# Reshaping a minibinder against a DUF4783 domain

The target was a DUF4783 domain-containing protein from Bacteroidales: MKCTLKPENMKSKIMAVTWMFLLLATVAYSQDVVQETSNAFRTGDTAKLVQVMSDKVQIILNGQQQQLAKDAAGKKLSDFFSRNKPASFSVIHQSQKGTSGYMIGQLKTQSGDFRVHCLIASNANKNKITQIRIEKL

The starting design was a 67-residue helical minibinder: SEEEEEKIDRLIRILKDYLEEQGEEDQVDLVEDIANHPDVREDALMMIISMYEDNPELRKKLKKVLN

Computed backbone of the complex, before any changes:
Amino acid sequence: MKCTLKPENMKSKIMAVTWMFLLLATVAYSQDVVQETSNAFRTGDTAKLVQVMSDKVQIILNGQQQQLAKDAAGKKLSDFFSRNKPASFSVIHQSQKGTSGYMIGQLKTQSGDFRVHCLIASNANKNKITQIRIEKL
Amino acid sequence: SEEEEEKIDRLIRILKDYLEEQGEEDQVDLVEDIANHPDVREDALMMIISMYEDNPELRKKLKKVLN
Repeated sequence: MKCTLKPENMKSKIMAVTWMFLLLATVAYSQDVVQETSNAFRTGDTAKLVQVMSDKVQIILNGQQQQLAKDAAGKKLSDFFSRNKPASFSVIHQSQKGTSGYMIGQLKTQSGDFRVHCLIASNANKNKITQIRIEKL
Repeated sequence: SEEEEEKIDRLIRILKDYLEEQGEEDQVDLVEDIANHPDVREDALMMIISMYEDNPELRKKLKKVLN
């Protein structure tokens, strides 16, 4: 009786660990849009915001609403950050229900504080921002 | 105030009924989640309502409540 251990046990453990990593990556990927958006607002990184935007995004700045392509939205936000240099950003509330979600945060800048609202929708395997609303407090 | 709470509750009902009629179950669930967070629910509802700005039927119903 040389070996009674089945190779099946090692393959099963490797597949279970692989499944766990895939599941962890999926969960982390879903949470990444809120954390990446928060980090982008905290640093004024408009390139990162464009990466998490849908192809068209609704931008509301001080009550002025525009539906823009994501690159044009990025330019608008870059202008906003040049005039309102971020100091900090904190998430007040976030939720995800299936393919729809939102986040609400407070952006503190050198020129004043703002309330930021983002709508999130699932688009081709990724959560994407479909609306950004920024209102001065 | 009690009047503002009644307006928000009516907004929630109208929006939920509309979304249920459209088969948008995820958005109904989102509206229910918002309703459970009184410190942000008005701001979050206005954000969602602006998604439907180009829907004249929904705008009429909501405008009567918002005045």

Let's begin with the site, a face of the target's beta sheet. The binder's second helix lay against target residues S95, K97, S100, G101 and Y102. Its third helix crossed target Y102, H117 and L119, with the polar R115, Q131 and R133 nearby.

All structures and binding changes here were predicted by computation, and none was observed in an experiment. Each variant was made from the best design so far, which we'll call the reference. Substitutions always refer to the binder.

## 1. D33W/A44V

D33W/A44V was a far poorer predicted binder than the starting design. On helix 2, D33 had hydrogen-bonded to target S95 and Y102 and formed a salt bridge with K97, while A44 on helix 3 had grazed target Y102 and I104. The variant could not be placed reliably, so lost charge pairing and excess bulk were only possible explanations.

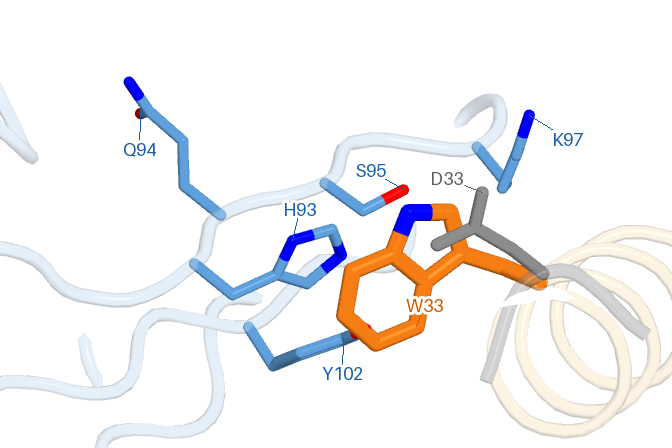
D33W laid onto the reference pose, with the old side chain gray, the new one orange, and target H93, Q94, S95, K97 and Y102 blue. The close-ups each come from a single predicted structure, whose polar contacts are dashed; the description keeps to bonds found in a majority of the models.

## 2. D33E/E53Q

D33E/E53Q was predicted to be harmful. Glutamate kept the charge at binder position 33 but lengthened its reach, and glutamine neutralized a loop residue that had hydrogen-bonded to target Q65. Again the binding arrangement was uncertain, leaving no new contacts to interpret.

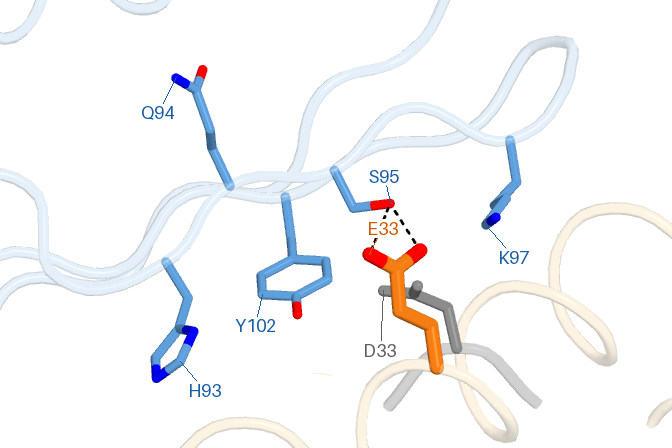
D33E beside target H93, S95, K97 and Y102.

## 3. S50I/M51A

S50I/M51A, on helix 3, gave a better predicted binder and became the reference. S50 had hydrogen-bonded to target Q131 and R133, whereas I50 rested against target I60 and Q131 and made a backbone hydrogen bond to Q58. A51 gave up most of methionine's contact with target L119. The new contacts may have outweighed those losses, though neither substitution was tested alone.

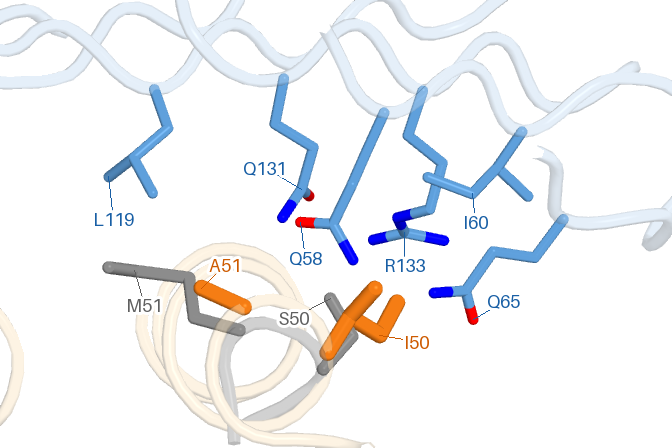
S50I/M51A among target Q58, I60, L119, Q131 and R133.

## 4. I48Y/E53Q

I48Y/E53Q was predicted to be helpful, and both substitutions were carried forward. On helix 3, I48 had only brushed target L119, but the larger tyrosine settled against it, plausibly burying more nonpolar surface. Q53 kept the hydrogen bond to target Q65. Elsewhere, binder Q27 gained a hydrogen bond to target S100, while binder D26 let go of target G98 and T99.

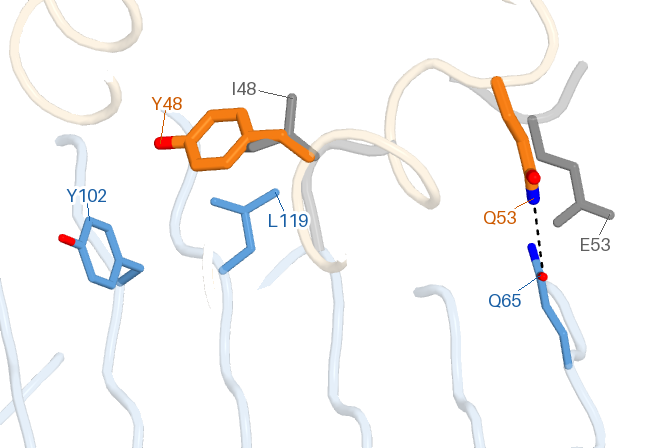
I48Y/E53Q with target Q65, Y102 and L119.

## 5. Q27I/I34Q

With Q27I/I34Q on helix 2, the design became a much poorer predicted binder. Isoleucine's side chain could not replace the hydrogen bond from Q27 to target S100. Q34 still touched target Y102, but offered that ring a polar amide in place of a hydrocarbon. Either change could have been costly.

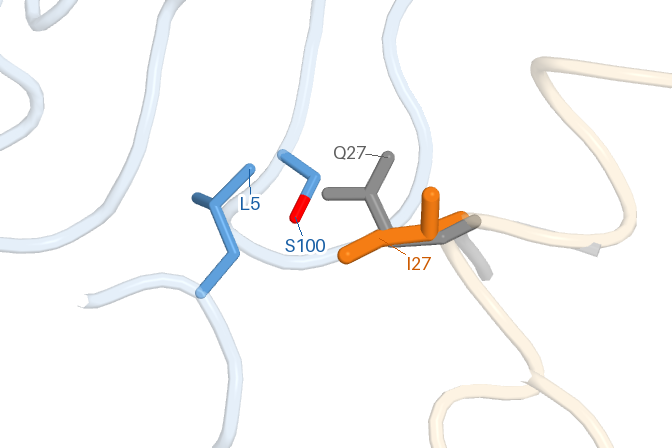
Q27I near target L5 and S100, with the old binder laid onto the new pose.

## 6. A44T/A51K

A44T/A51K was predicted to be very harmful. A44 had sat against target Y102, and threonine lost that contact. K51 reached target L119, bringing a charged residue to a nonpolar patch. Binder M47 also parted from target I104, and binder I50 from target Q58, suggesting that the larger side chains disturbed the seating of helix 3.

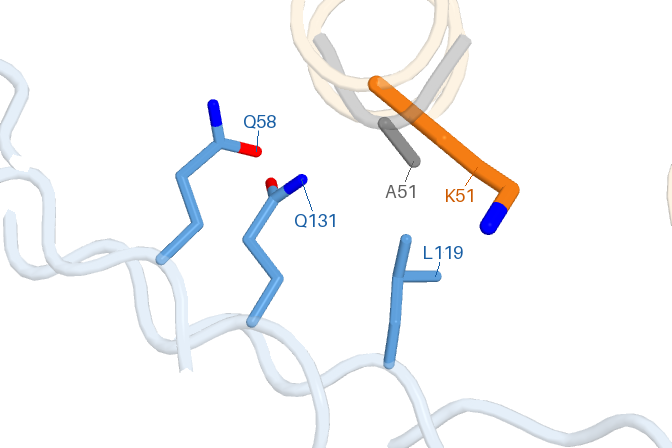
A51K beside target Q58, L119 and Q131.

## 7. L30M/D43A

L30M/D43A produced a far poorer predicted binder. On helix 2, methionine touched the same target residues as leucine. On helix 3, alanine removed the salt bridge to target R115 and the contact with H117. That made D43A the likelier cause, even though it also removed a negative charge close to target E135.

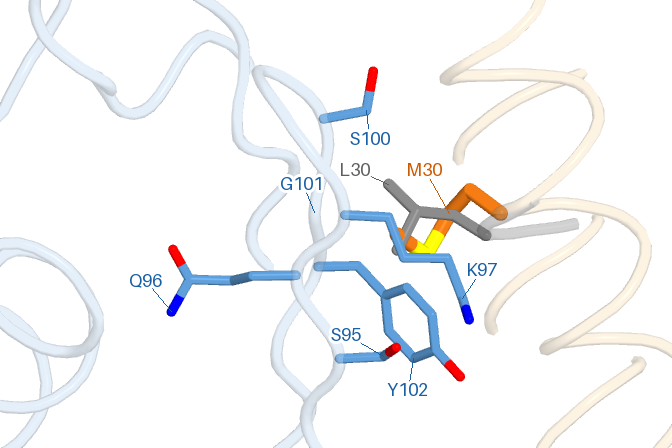
L30M against target S95, Q96, K97, S100, G101 and Y102.

## 8. A44F/M47I

A44F/M47I was predicted to be strongly harmful. F44 still met target Y102, but I47 lost methionine's contacts with target Y102 and I104 while picking up L119. Hydrogen bonds from binder Q27, D33 and D43 disappeared too. A large ring in alanine's place may have displaced its neighbors, although the two substitutions could not be separated.

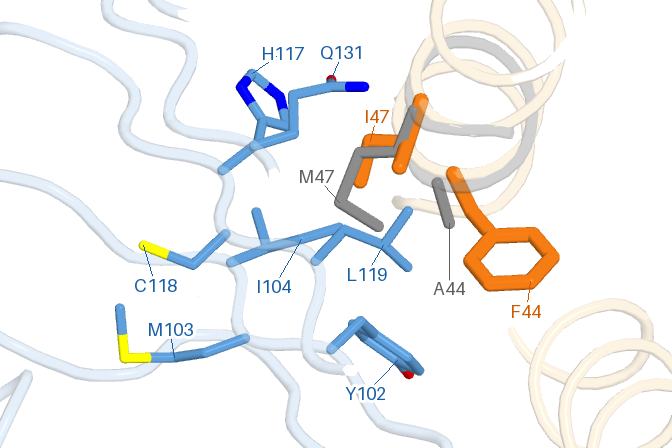
A44F/M47I facing target Y102, I104, H117, L119 and Q131.

## 9. Q27H/M47L

Q27H/M47L was a better predicted binder and took over as the reference. H27 traded glutamine's hydrogen bond to target S100 for close contact with that residue and a hydrogen bond to the backbone of target I120. L47 kept target Y102 and H117, exchanging I104 for C118 and L119. These gains apparently outweighed losses on helix 2, where D33 no longer bonded to target H93 or S95.

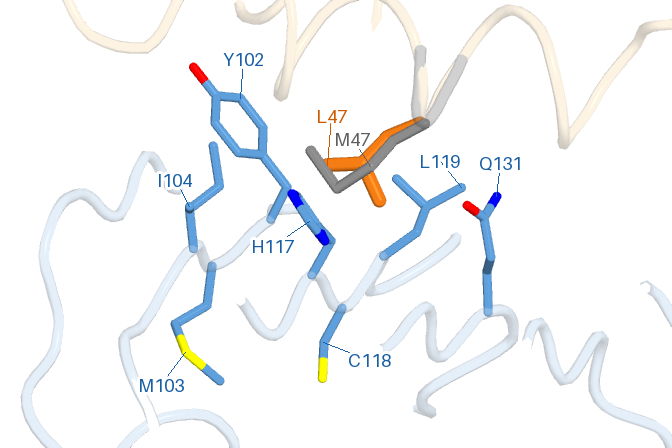
M47L among target Y102, I104, H117, C118 and L119.

## 10. D33S/Y48E/A51F

The variant D33S/Y48E/A51F was a much poorer predicted binder, with no dependable placement on the target. By now D33 only skimmed target S95, while Y48 leaned on target L119 and A51 lay just beside that leucine. Charge at position 48 or bulk at 51 could have spoiled this patch, but there were no new contacts to confirm it.

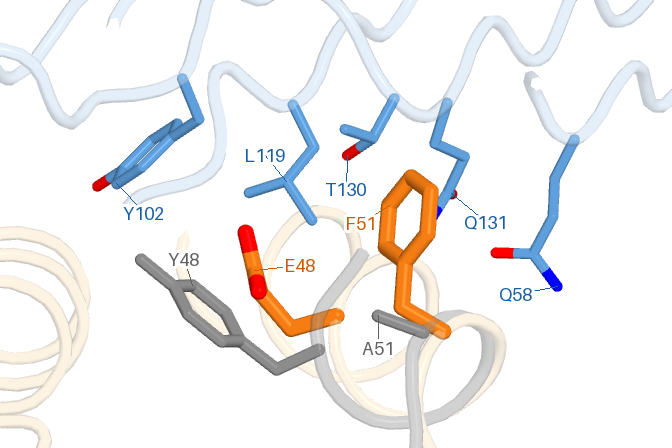
Y48E/A51F laid onto the reference pose, near target Q58, Y102, L119 and Q131.

## 11. D9Q/L30M

D9Q/L30M was predicted to be harmful. Position 9, on helix 1, had no lasting target contact in either form. M30 kept all of leucine's partners and added target Y102, so the contacts did not explain the decline.

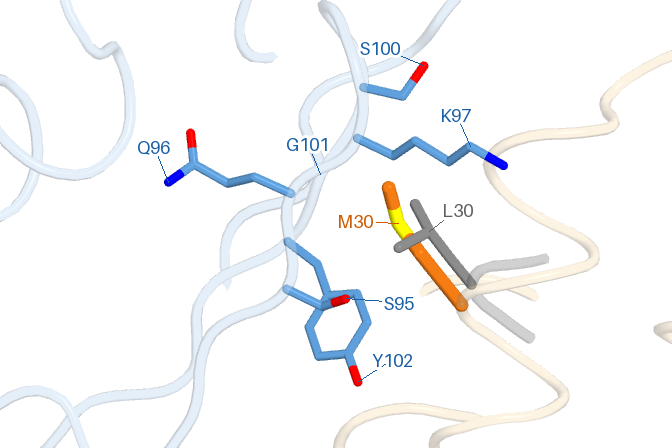
L30M beside target S95, K97, S100 and Y102.

## 12. D9R/L30M/L47M

D9R/L30M/L47M was predicted to be harmless but brought no clear gain, so the reference stayed. R9 remained off the interface, M30 again added target Y102, and M47 regained target I104 at the expense of C118 and L119. These nonpolar exchanges may have been roughly equivalent, or opposing effects may have cancelled.

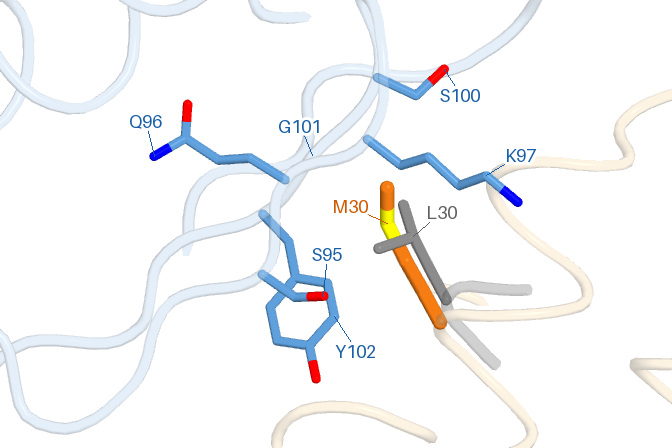
L30M with target S95, Q96, K97, G101 and Y102.

## 13. Y18F/I50N/L62V

Y18F/I50N/L62V was predicted to be helpful, and all three substitutions were kept. N50 preserved the backbone hydrogen bond to target Q58 and lay against I60, whereas isoleucine in the reference had touched target Q131 and R133. A polar side chain may have suited this largely polar edge. Positions 18 and 62, on helices 1 and 4, made no sustained target contact but could have acted through the binder's fold.

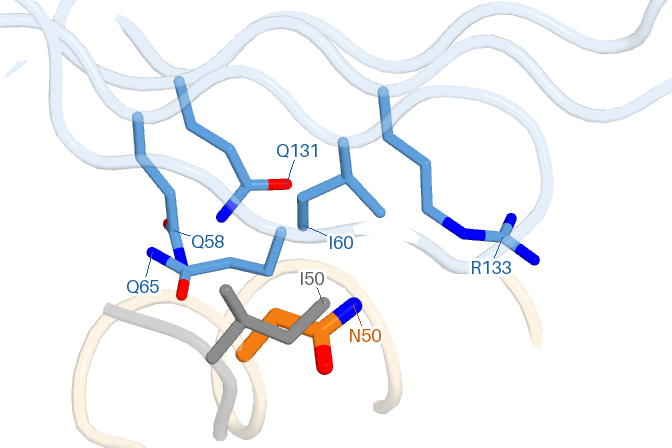
I50N among target Q58, I60, Q65, Q131 and R133.

## 14. V28A/L47I

V28A/L47I yielded a better predicted binder, which became the reference. Like leucine, I47 touched target Y102, H117 and L119 and made a backbone hydrogen bond to Q131. Position 28 on helix 2 stayed off the interface, but its neighbor H27 gained contact with target G101. A subtle improvement in fit was plausible, from either substitution.

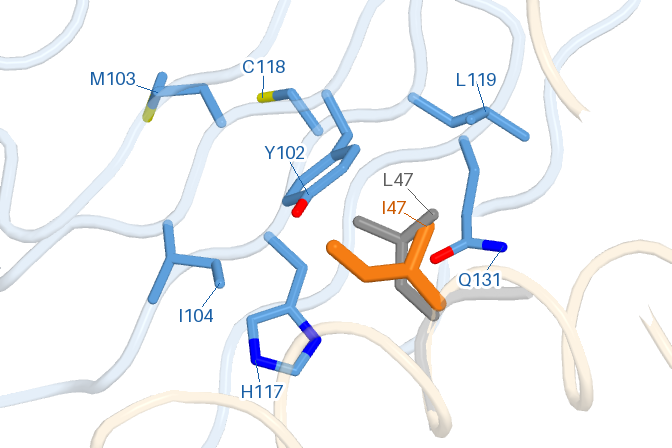
L47I facing target Y102, H117, L119 and Q131.

## 15. N36E/I47L

N36E/I47L was a poorer predicted binder. Position 36 on helix 2 had no persistent target partner before or after, and leucine at 47 kept the same partners as isoleucine. The result was compatible with a preference for isoleucine's shape, or with a cost from the added charge, and the contacts did not settle it.

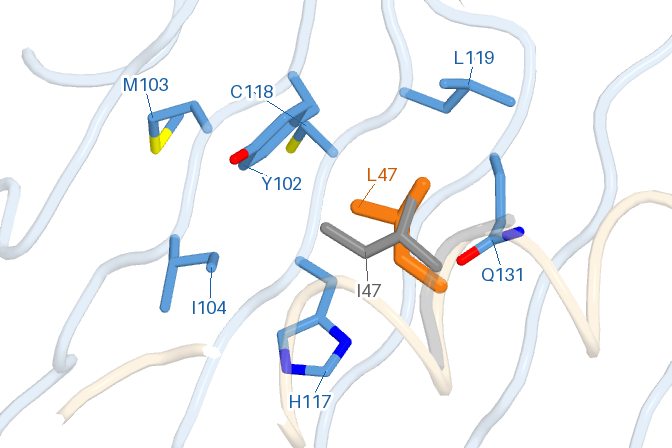
I47L beside target Y102, H117, L119 and Q131.

## 16. I47L/Y52D

I47L/Y52D was predicted to be severely harmful. This time L47 retained only target Y102, and binder H27 lost its hold on target S100, G101 and I120. Position 52 on helix 3 had no stable target contact in either form. Since leucine had kept its contacts in the previous variant, Y52D may have disturbed the binder's own structure.

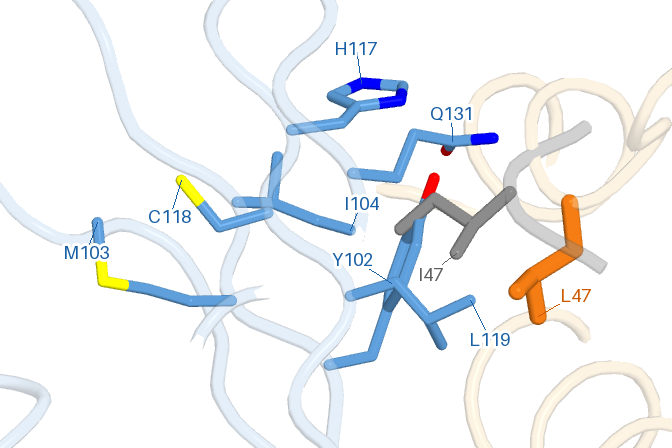
I47L with target Y102, I104, H117, L119 and Q131.

## 17. D26A/M46I

D26A/M46I was neither a better nor a poorer predicted binder, and it was not kept. On helix 2, A26 touched target K97 as aspartate had, suggesting that the charge there was dispensable. On helix 3, I46 kept methionine's contact with target H117 and added R133, without evident benefit.

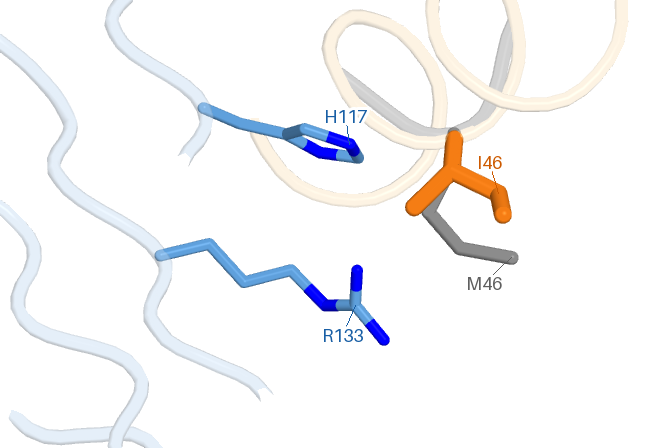
M46I next to target H117 and R133.

## 18. D9Q/L45V

D9Q/L45V was predicted to be harmless, with little change either way, and the reference stood. Neither position, on helices 1 and 3 respectively, engaged the target consistently before or after. This tolerance of D9Q hinted that L30M had been the liability in variant 11, though the surrounding sequence differed.

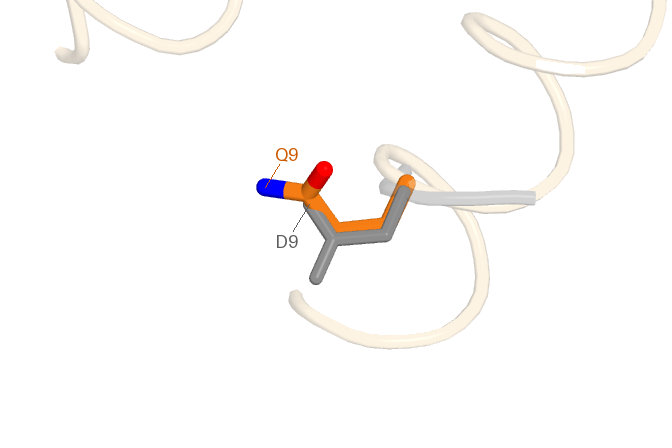
D9Q, with no target residue close enough to be drawn.

## 19. L30M/D43L

L30M/D43L made a far poorer predicted binder. L43 still lay against target I104, R115 and H117, but could not form aspartate's salt bridge to R115 or its side-chain hydrogen bond to H117. M30 exchanged target G101 for Y102, and binder H27 lost its bond to target I120. As in variant 7, losing the aspartate looked like the larger cost, although L30M accompanied it both times.

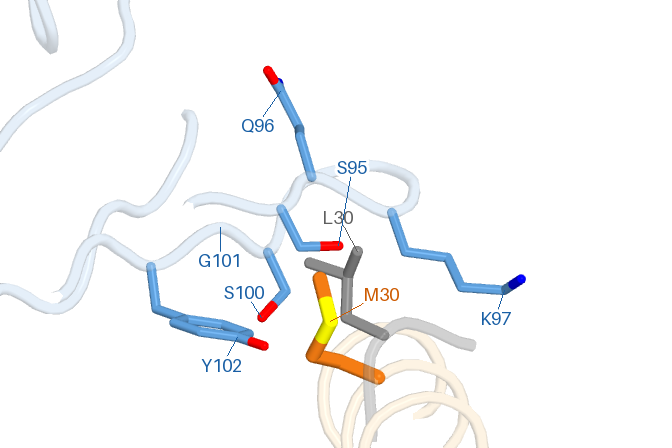
L30M among target S95, Q96, K97, S100, G101 and Y102.

## The final design and what this target wants

The best design overall was variant 14, a far better predicted binder than the start: SEEEEEKIDRLIRILKDFLEEQGEEDHADLVEDIANHPDVREDALMIYINAYQDNPELRKKVKKVLN

Relative to the starting sequence, it carried Y18F/Q27H/V28A/M47I/I48Y/S50N/M51A/E53Q/L62V, and its interface was modelled with confidence.

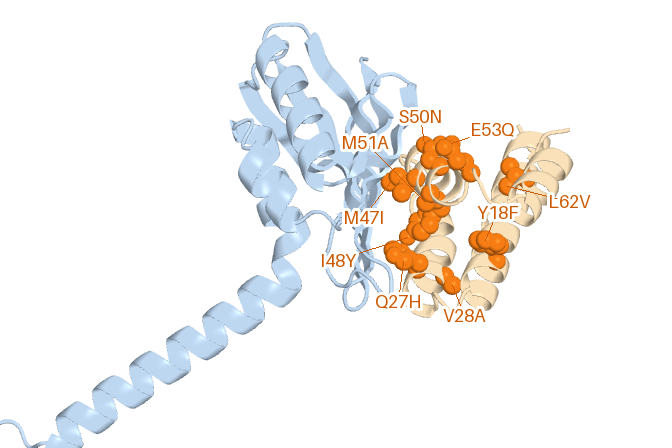
The whole final complex, with the target pale blue, the binder pale orange, and side chains that differ from the start as orange spheres.

So what should we take away? Substitutions always came in groups, so each preference remained an inference. At the center, the predictions favored nonpolar cover from helix 3 over target Y102, H117 and L119. That meant an aliphatic residue at binder position 47, isoleucine in the best design, with tyrosine at 48 and small alanines at 44 and 51.

Around that center, they favored well-placed polar groups: aspartate at binder position 43 to pair with target R115, and histidine at 27 to bond with the target backbone at I120 and A121. At the edge, binder N50 and Q53 met target Q58, I60 and Q65. Leucine at binder position 30 held helix 2 against the target stretch around K97 and G101, and no variant with methionine there improved on it.

The predictions argued against removing the charge at binder position 43 or the hydrogen bonding at 27, enlarging 44 or 51, and replacing the tyrosines at 48 or 52 with acids. They favored a snug nonpolar center with its polar anchors intact.